Target, an XRE family transcriptional regulator from Alphaproteobacteria: MACSREQDDELDLLRRRQLLDASDLGGVIRLRRERLGIAQFELASLAGIDPGNLSKIERGSRRSHLDTYLKLCGILGIDLFAEARS

Starting binder, a nanobody numbered sequentially along its chain: QVQLVETGGGLVQPGGSLRLSCAASGFTFSDYHFGWARQVPGKGLEWVSYITSGGTTLYQDSVKGRFTISRDNAKSTVYLQMNSLKPEDTAVYYCATRKPDSIGDNPEVSWGQGTQVTVSS

Backbone model:
Amino acid sequence: MACSREQDDELDLLRRRQLLDASDLGGVIRLRRERLGIAQFELASLAGIDPGNLSKIERGSRRSHLDTYLKLCGILGIDLFAEARS
Amino acid sequence: QVQLVETGGGLVQPGGSLRLSCAASGFTFSDYHFGWARQVPGKGLEWVSYITSGGTTLYQDSVKGRFTISRDNAKSTVYLQMNSLKPEDTAVYYCATRKPDSIGDNPEVSWGQGTQVTVSS
Repeated sequence: MACSREQDDELDLLRRRQLLDASDLGGVIRLRRERLGIAQFELASLAGIDPGNLSKIERGSRRSHLDTYLKLCGILGIDLFAEARS
Repeated sequence: QVQLVETGGGLVQPGGSLRLSCAASGFTFSDYHFGWARQVPGKGLEWVSYITSGGTTLYQDSVKGRFTISRDNAKSTVYLQMNSLKPEDTAVYYCATRKPDSIGDNPEVSWGQGTQVTVSS
């Protein structure tokens, strides 16, 4: 047993990620929230959104407006970057 | 056995400041997450700030830059410094905490009795 899933998830959060669609960003939001120990209802309340919508956003089962993702990232301290391929 | 006691509420003019304190007892303070929620009359309860056991702070957009949550583990106390207060900040403010949650299935939240903050000219 070399490493726990939580340790692997934390290392993933420290790495830059390529985002291919909204479900990828939902997954990053979920990982960060869970790593901080924040319940979905707490984050949803901080963001002013319905907890059911947050659950769908995190699972990638429904897309939301980009502004909602940016708000969630801002609350959780997730910085987003754009990089052009060379 | 968990006890949370809020103090520091009061009447203040717009643009003013207040510091809320939440004294905690009956548990290992440093392991717990804490937050401040508020209840506006006739409206639902909303979280305004949260601080993890590790010291990471989170804020609702409407208070970011004006409110600062902090904790002092040696004094078992959580603070909310509220600056640039607006009439819409008028509410009963509750300190809240929950047990360390290894799984997170059904976190039980413990609440204080609340302290009134009124922002009015």

The site spans helical stretches of the target and a short loop, Gly37 to Ala39. It offers hydrophobic side chains (Leu36, Ile38, Phe41, Leu46 and Ile75) and the acidic Glu42, and the nanobody meets it with both CDR and framework residues. All structures and binding changes here come from prediction, not measurement.

Each round modifies the incumbent, the best design so far. The first replacement is Arg98Gly in the binder's CDR3, where arginine forms a salt bridge with target Glu42 and a hydrogen bond to the Gly37 backbone. In silico, affinity falls sharply. No reliable pose emerges, probably because glycine can supply neither side-chain interaction.

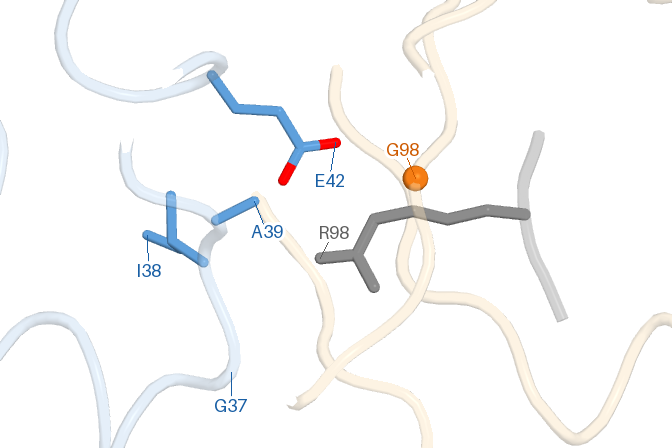
Arg98Gly beside target Gly37 and Glu42, with the old side chain gray, the new one orange and target residues blue. Each close-up shows one of several predicted models, with close polar atoms joined by dashes; some don't hold up in repeat predictions, and the text doesn't count them.

Leu58Ser alters a CDR2 leucine that rests against target Ile38, Leu46 and Ile75. Scoring suggests much poorer binding. The binder cannot be placed with confidence, and small, polar serine presumably leaves this hydrophobic patch uncovered.

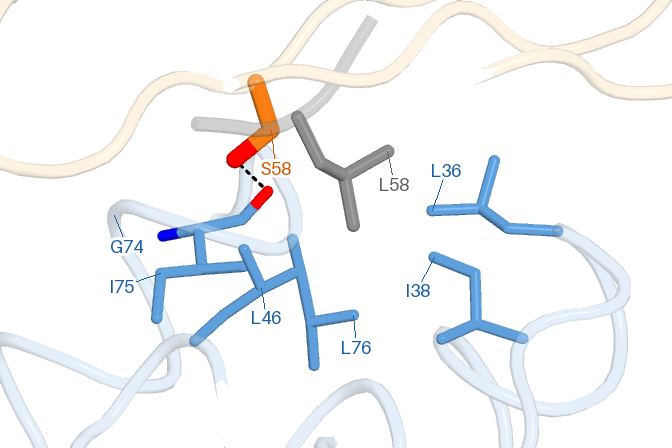
Leu58Ser near target Ile38, Leu46 and Ile75.

Arg98Phe puts an aromatic ring where the binder engages target Gly37 and Glu42. It seems to diminish predicted affinity greatly. The pose is again uncertain, suggesting that bulk cannot substitute for a charged hydrogen-bond donor.

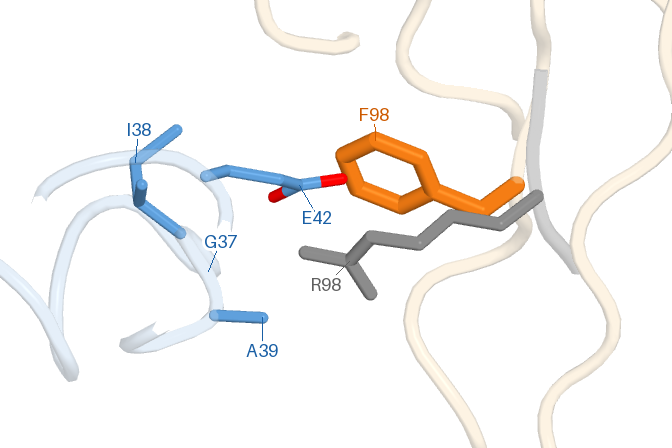
Arg98Phe laid onto the incumbent's pose, near target Gly37 and Glu42.

Leu58Ile sets an isomer of leucine against target Ile38, Leu46 and Ile75. The modeled complex suggests looser binding. All three contacts persist, and binder Tyr50 gains a hydrogen bond to the Gly37 backbone, so the contacts do not explain the decline. Branching nearer the backbone may fit less well.

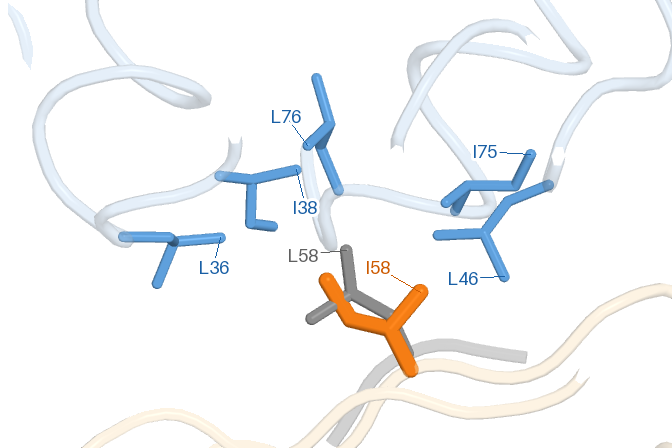
Leu58Ile near target Ile38, Leu46 and Ile75.

Val109Tyr changes a CDR3 valine that only grazes target Phe41. It is predicted to make the nanobody bind better. Tyrosine lies against Glu42 and hydrogen-bonds to it, apparently reaching a partner that valine cannot. This variant becomes the incumbent.

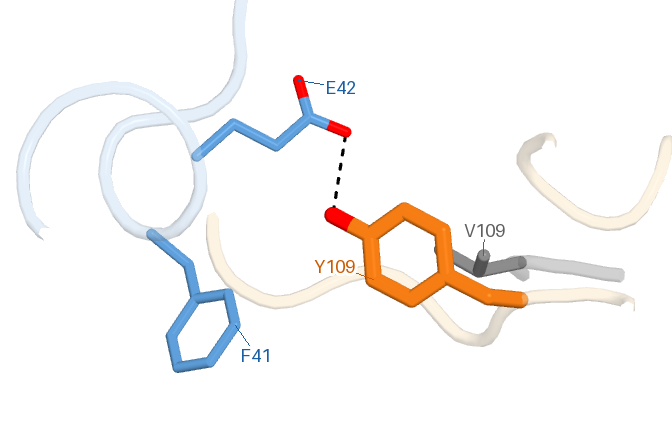
Val109Tyr beside target Phe41 and Glu42.

Tyr109Ile exchanges that partner of Glu42 for an aliphatic residue. Computed target engagement is reduced. Isoleucine contacts Phe41, but this seems not to repay the loss of the Glu42 interactions, so tyrosine stays.

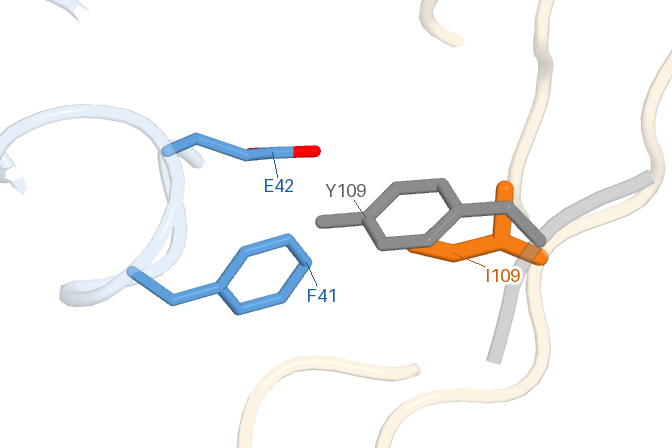
Tyr109Ile beside target Phe41 and Glu42.

Leu58Tyr brings a ring to the leucine's place among target Ile38, Leu46 and Ile75. In silico, affinity drops far below the incumbent's. No dependable pose is found; tyrosine may be too large or too polar for the space.

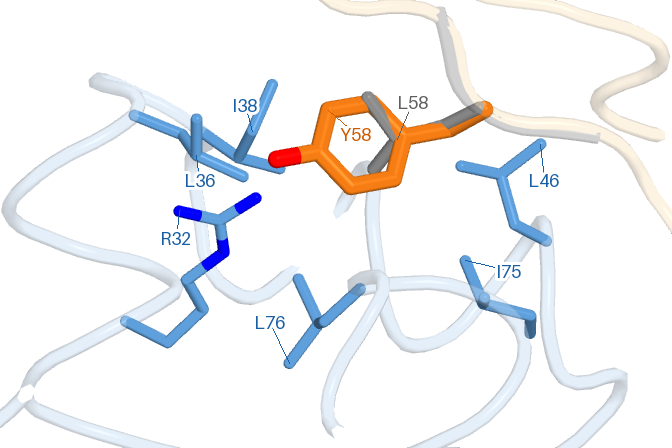
Leu58Tyr laid onto the incumbent's pose, near target Ile38, Leu46 and Ile75.

Arg98Gln offers a neutral amide in place of the arginine bonded to target Gly37 and Glu42. Scoring points to far weaker binding, and the pose is unresolved. Glutamine can donate hydrogen bonds, so its shorter reach or lack of charge is the likely problem.

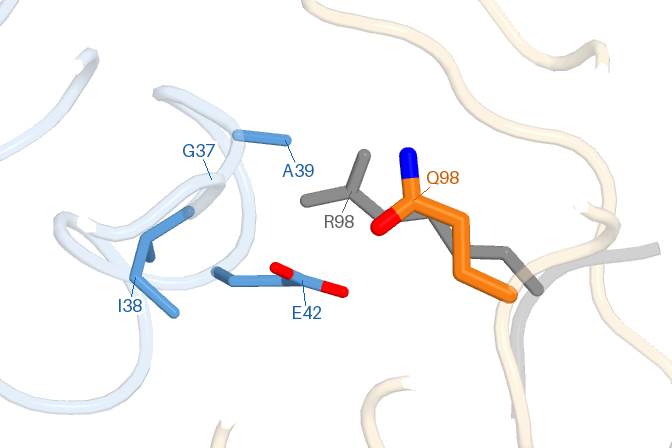
Arg98Gln near target Gly37 and Glu42.

Tyr50Trp and Thr52Ile are made together in CDR2. The tyrosine lies against target Ile38 and Glu42, hydrogen-bonding to the latter, while the threonine only brushes Leu36 and Ile38. The pair seems to enhance predicted affinity. Trp50 keeps both packing partners without the hydrogen bond, and Ile52 settles against Leu36 and Ile38. Greater hydrophobic burial is plausible, though this round cannot apportion the credit. Both replacements are carried forward.

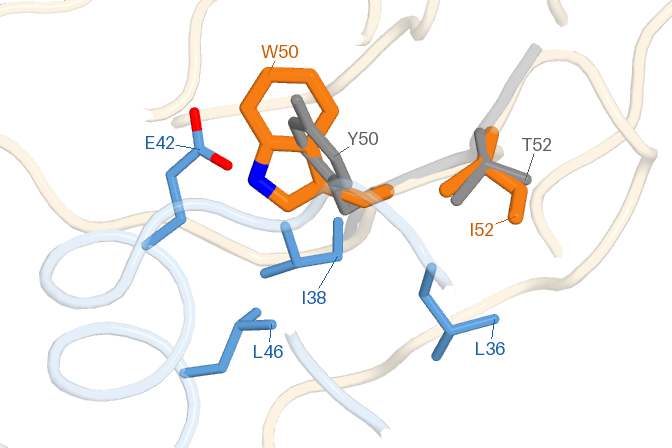
Tyr50Trp and Thr52Ile near target Leu36, Ile38 and Glu42.

Trp50Lys substitutes a flexible cation for the ring touching target Ile38 and Glu42. The modeling suggests much looser binding and yields no trustworthy pose. A possible charge pair with Glu42 apparently cannot replace a broad packing surface.

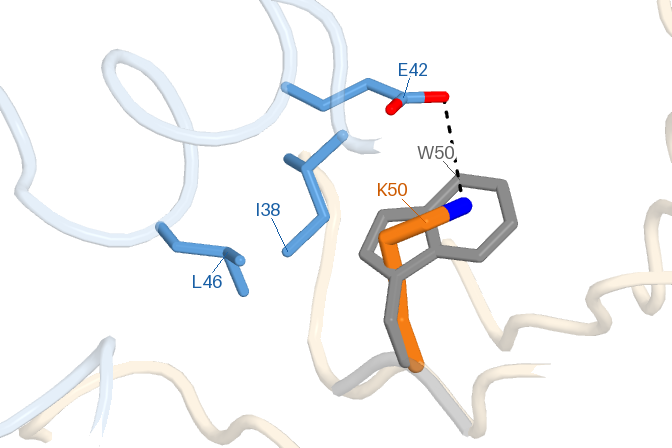
Trp50Lys near target Ile38, Glu42 and Leu46.

Gly54Ser changes a CDR2 residue with no persistent target contact. The nanobody is expected to bind about as well as before. Serine makes no lasting contact either, which probably explains the tolerance. The incumbent keeps its glycine.

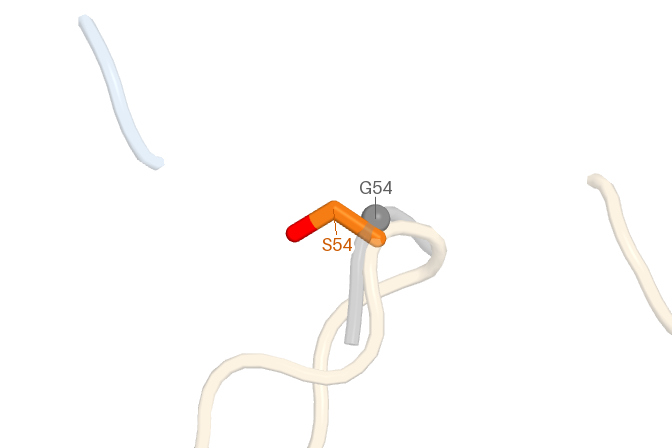
Gly54Ser, with no target residue near enough to draw.

Leu58Glu and Pro107Phe together alter the leucine on target Ile38, Leu46 and Ile75 and a CDR3 proline resting on Phe41. Predicted engagement is greatly reduced, and the binder's placement is uncertain. Burying a carboxylate in the hydrophobic patch is likely costly, but losing proline's rigidity could also contribute.

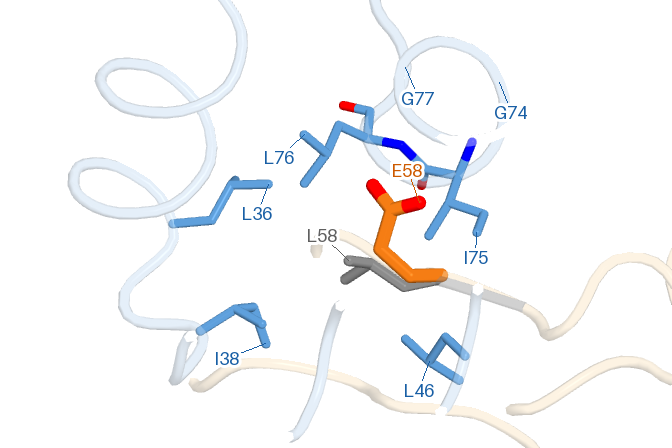
Leu58Glu laid onto the incumbent's pose, near target Ile38, Leu46 and Ile75.

Arg98Lys changes the shape of the cation that binds target Gly37 and Glu42. In silico, affinity improves over the incumbent's. Lysine preserves the hydrogen bond and salt bridge and also packs against Glu42. Elsewhere, binder His33 gains contact with Gly37 and binder Ile103 with Glu34, while Ile52 loses Ile38. The slimmer side chain may let the loops settle better while retaining the charge. This variant is the new incumbent.

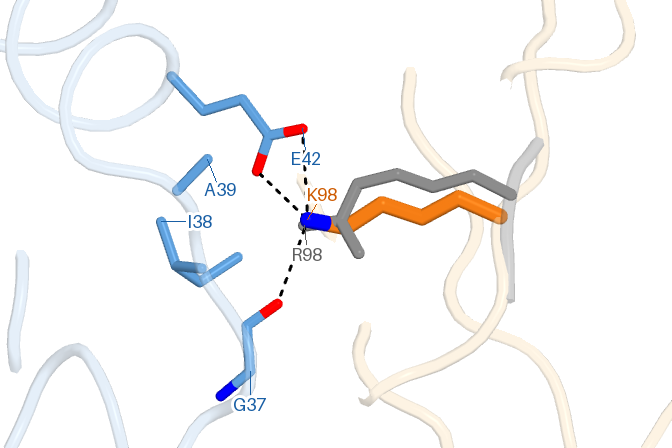
Arg98Lys near target Gly37 and Glu42.

His33Tyr is paired with Asp105Thr. The CDR1 histidine hydrogen-bonds to the backbone of target Leu36 and touches Gly37; the CDR3 aspartate scarcely meets Phe41. Scoring suggests poorer binding. Tyr33 keeps those interactions and adds packing on Leu36 and Ile38, while Thr105 has no stable contact. Binder Ser102 gains Glu34, but Leu58 loses Leu36, and Ile103 loses Gly37 and Ile38. These losses may outweigh the gains, though neither replacement can be singled out.

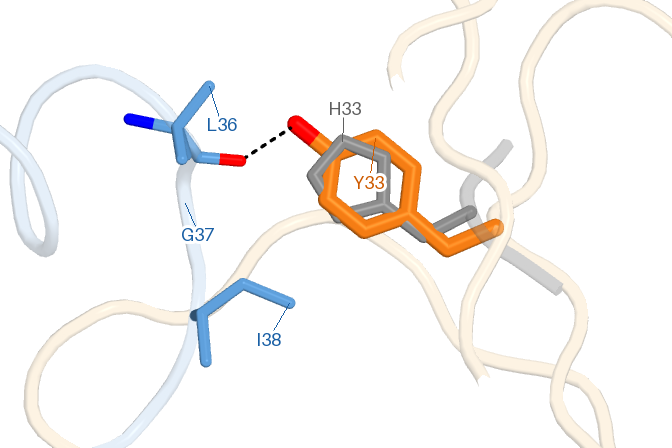
His33Tyr beside target Leu36, Gly37 and Ile38.

Trp50Tyr restores the original residue against target Ile38 and Glu42. It seems to diminish predicted affinity greatly, although tyrosine keeps both contacts and regains its hydrogen bond to Glu42. With Ile52 and Lys98 present, tryptophan itself therefore matters, perhaps because its larger ring fills the space better.

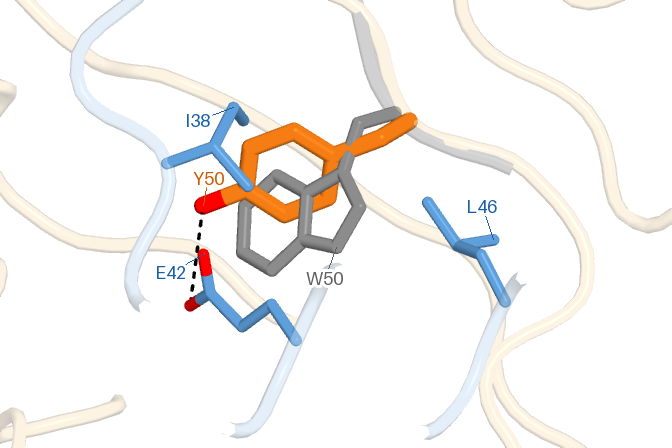
Trp50Tyr near target Ile38, Glu42 and Leu46.

Tyr109Phe removes the hydroxyl from a residue that contacts target Phe41 and Glu42 and hydrogen-bonds to the latter. The modeling suggests far looser binding, with no convincing pose. As only the hydroxyl differs, its bond to Glu42 is probably central to tyrosine's advantage.

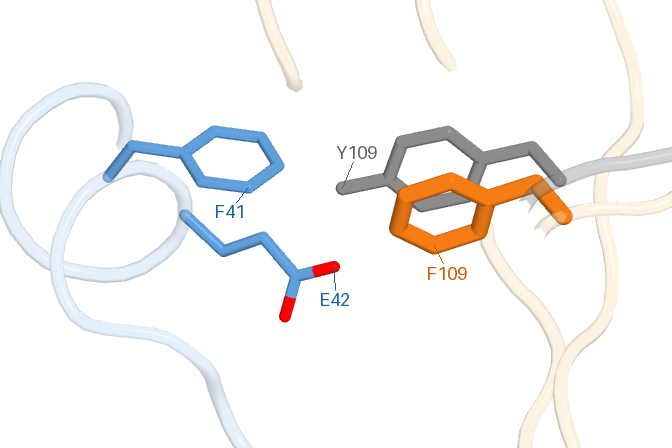
Tyr109Phe beside target Phe41 and Glu42.

The best design overall carries Tyr50Trp, Thr52Ile, Arg98Lys and Val109Tyr. It has a confidently modeled interface and is predicted to bind far better than the starting nanobody.

Final binder: QVQLVETGGGLVQPGGSLRLSCAASGFTFSDYHFGWARQVPGKGLEWVSWIISGGTTLYQDSVKGRFTISRDNAKSTVYLQMNSLKPEDTAVYYCATKKPDSIGDNPEYSWGQGTQVTVSS

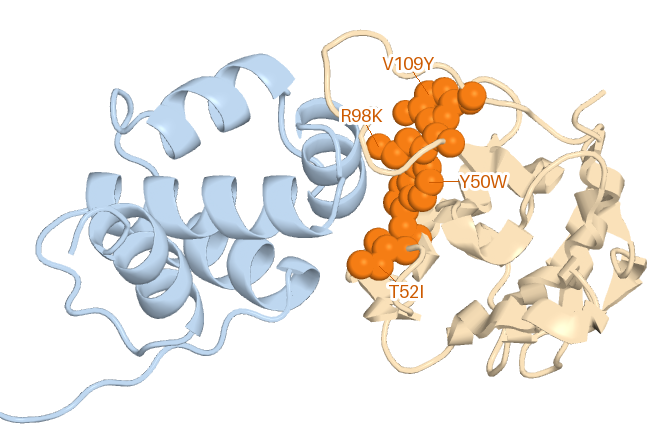
The final complex, with the target pale blue, the binder pale orange and side chains that differ from the start as orange spheres.

The predictions favor a binder that surrounds target Glu42 with complementary groups: a cation at 98, preferably lysine, which also bonds to the Gly37 backbone, and the tyrosine hydroxyl at 109. Over the hydrophobic surface they favor tryptophan at 50 against Ile38 and leucine at 58 against Leu36, Leu46 and Ile75. Isoleucine at 52 covers Leu36, though it was never tested alone. Binder His33, Ile103 and Pro107 add further contacts, as do framework Trp47, Gln60 and Lys64, but their individual worth is not established.

The predictions disfavor neutral residues at 98, loss of the hydroxyl at 109, lysine or a return to tyrosine at 50, and small polar or bulky aromatic residues at 58, where even isoleucine falls short of leucine.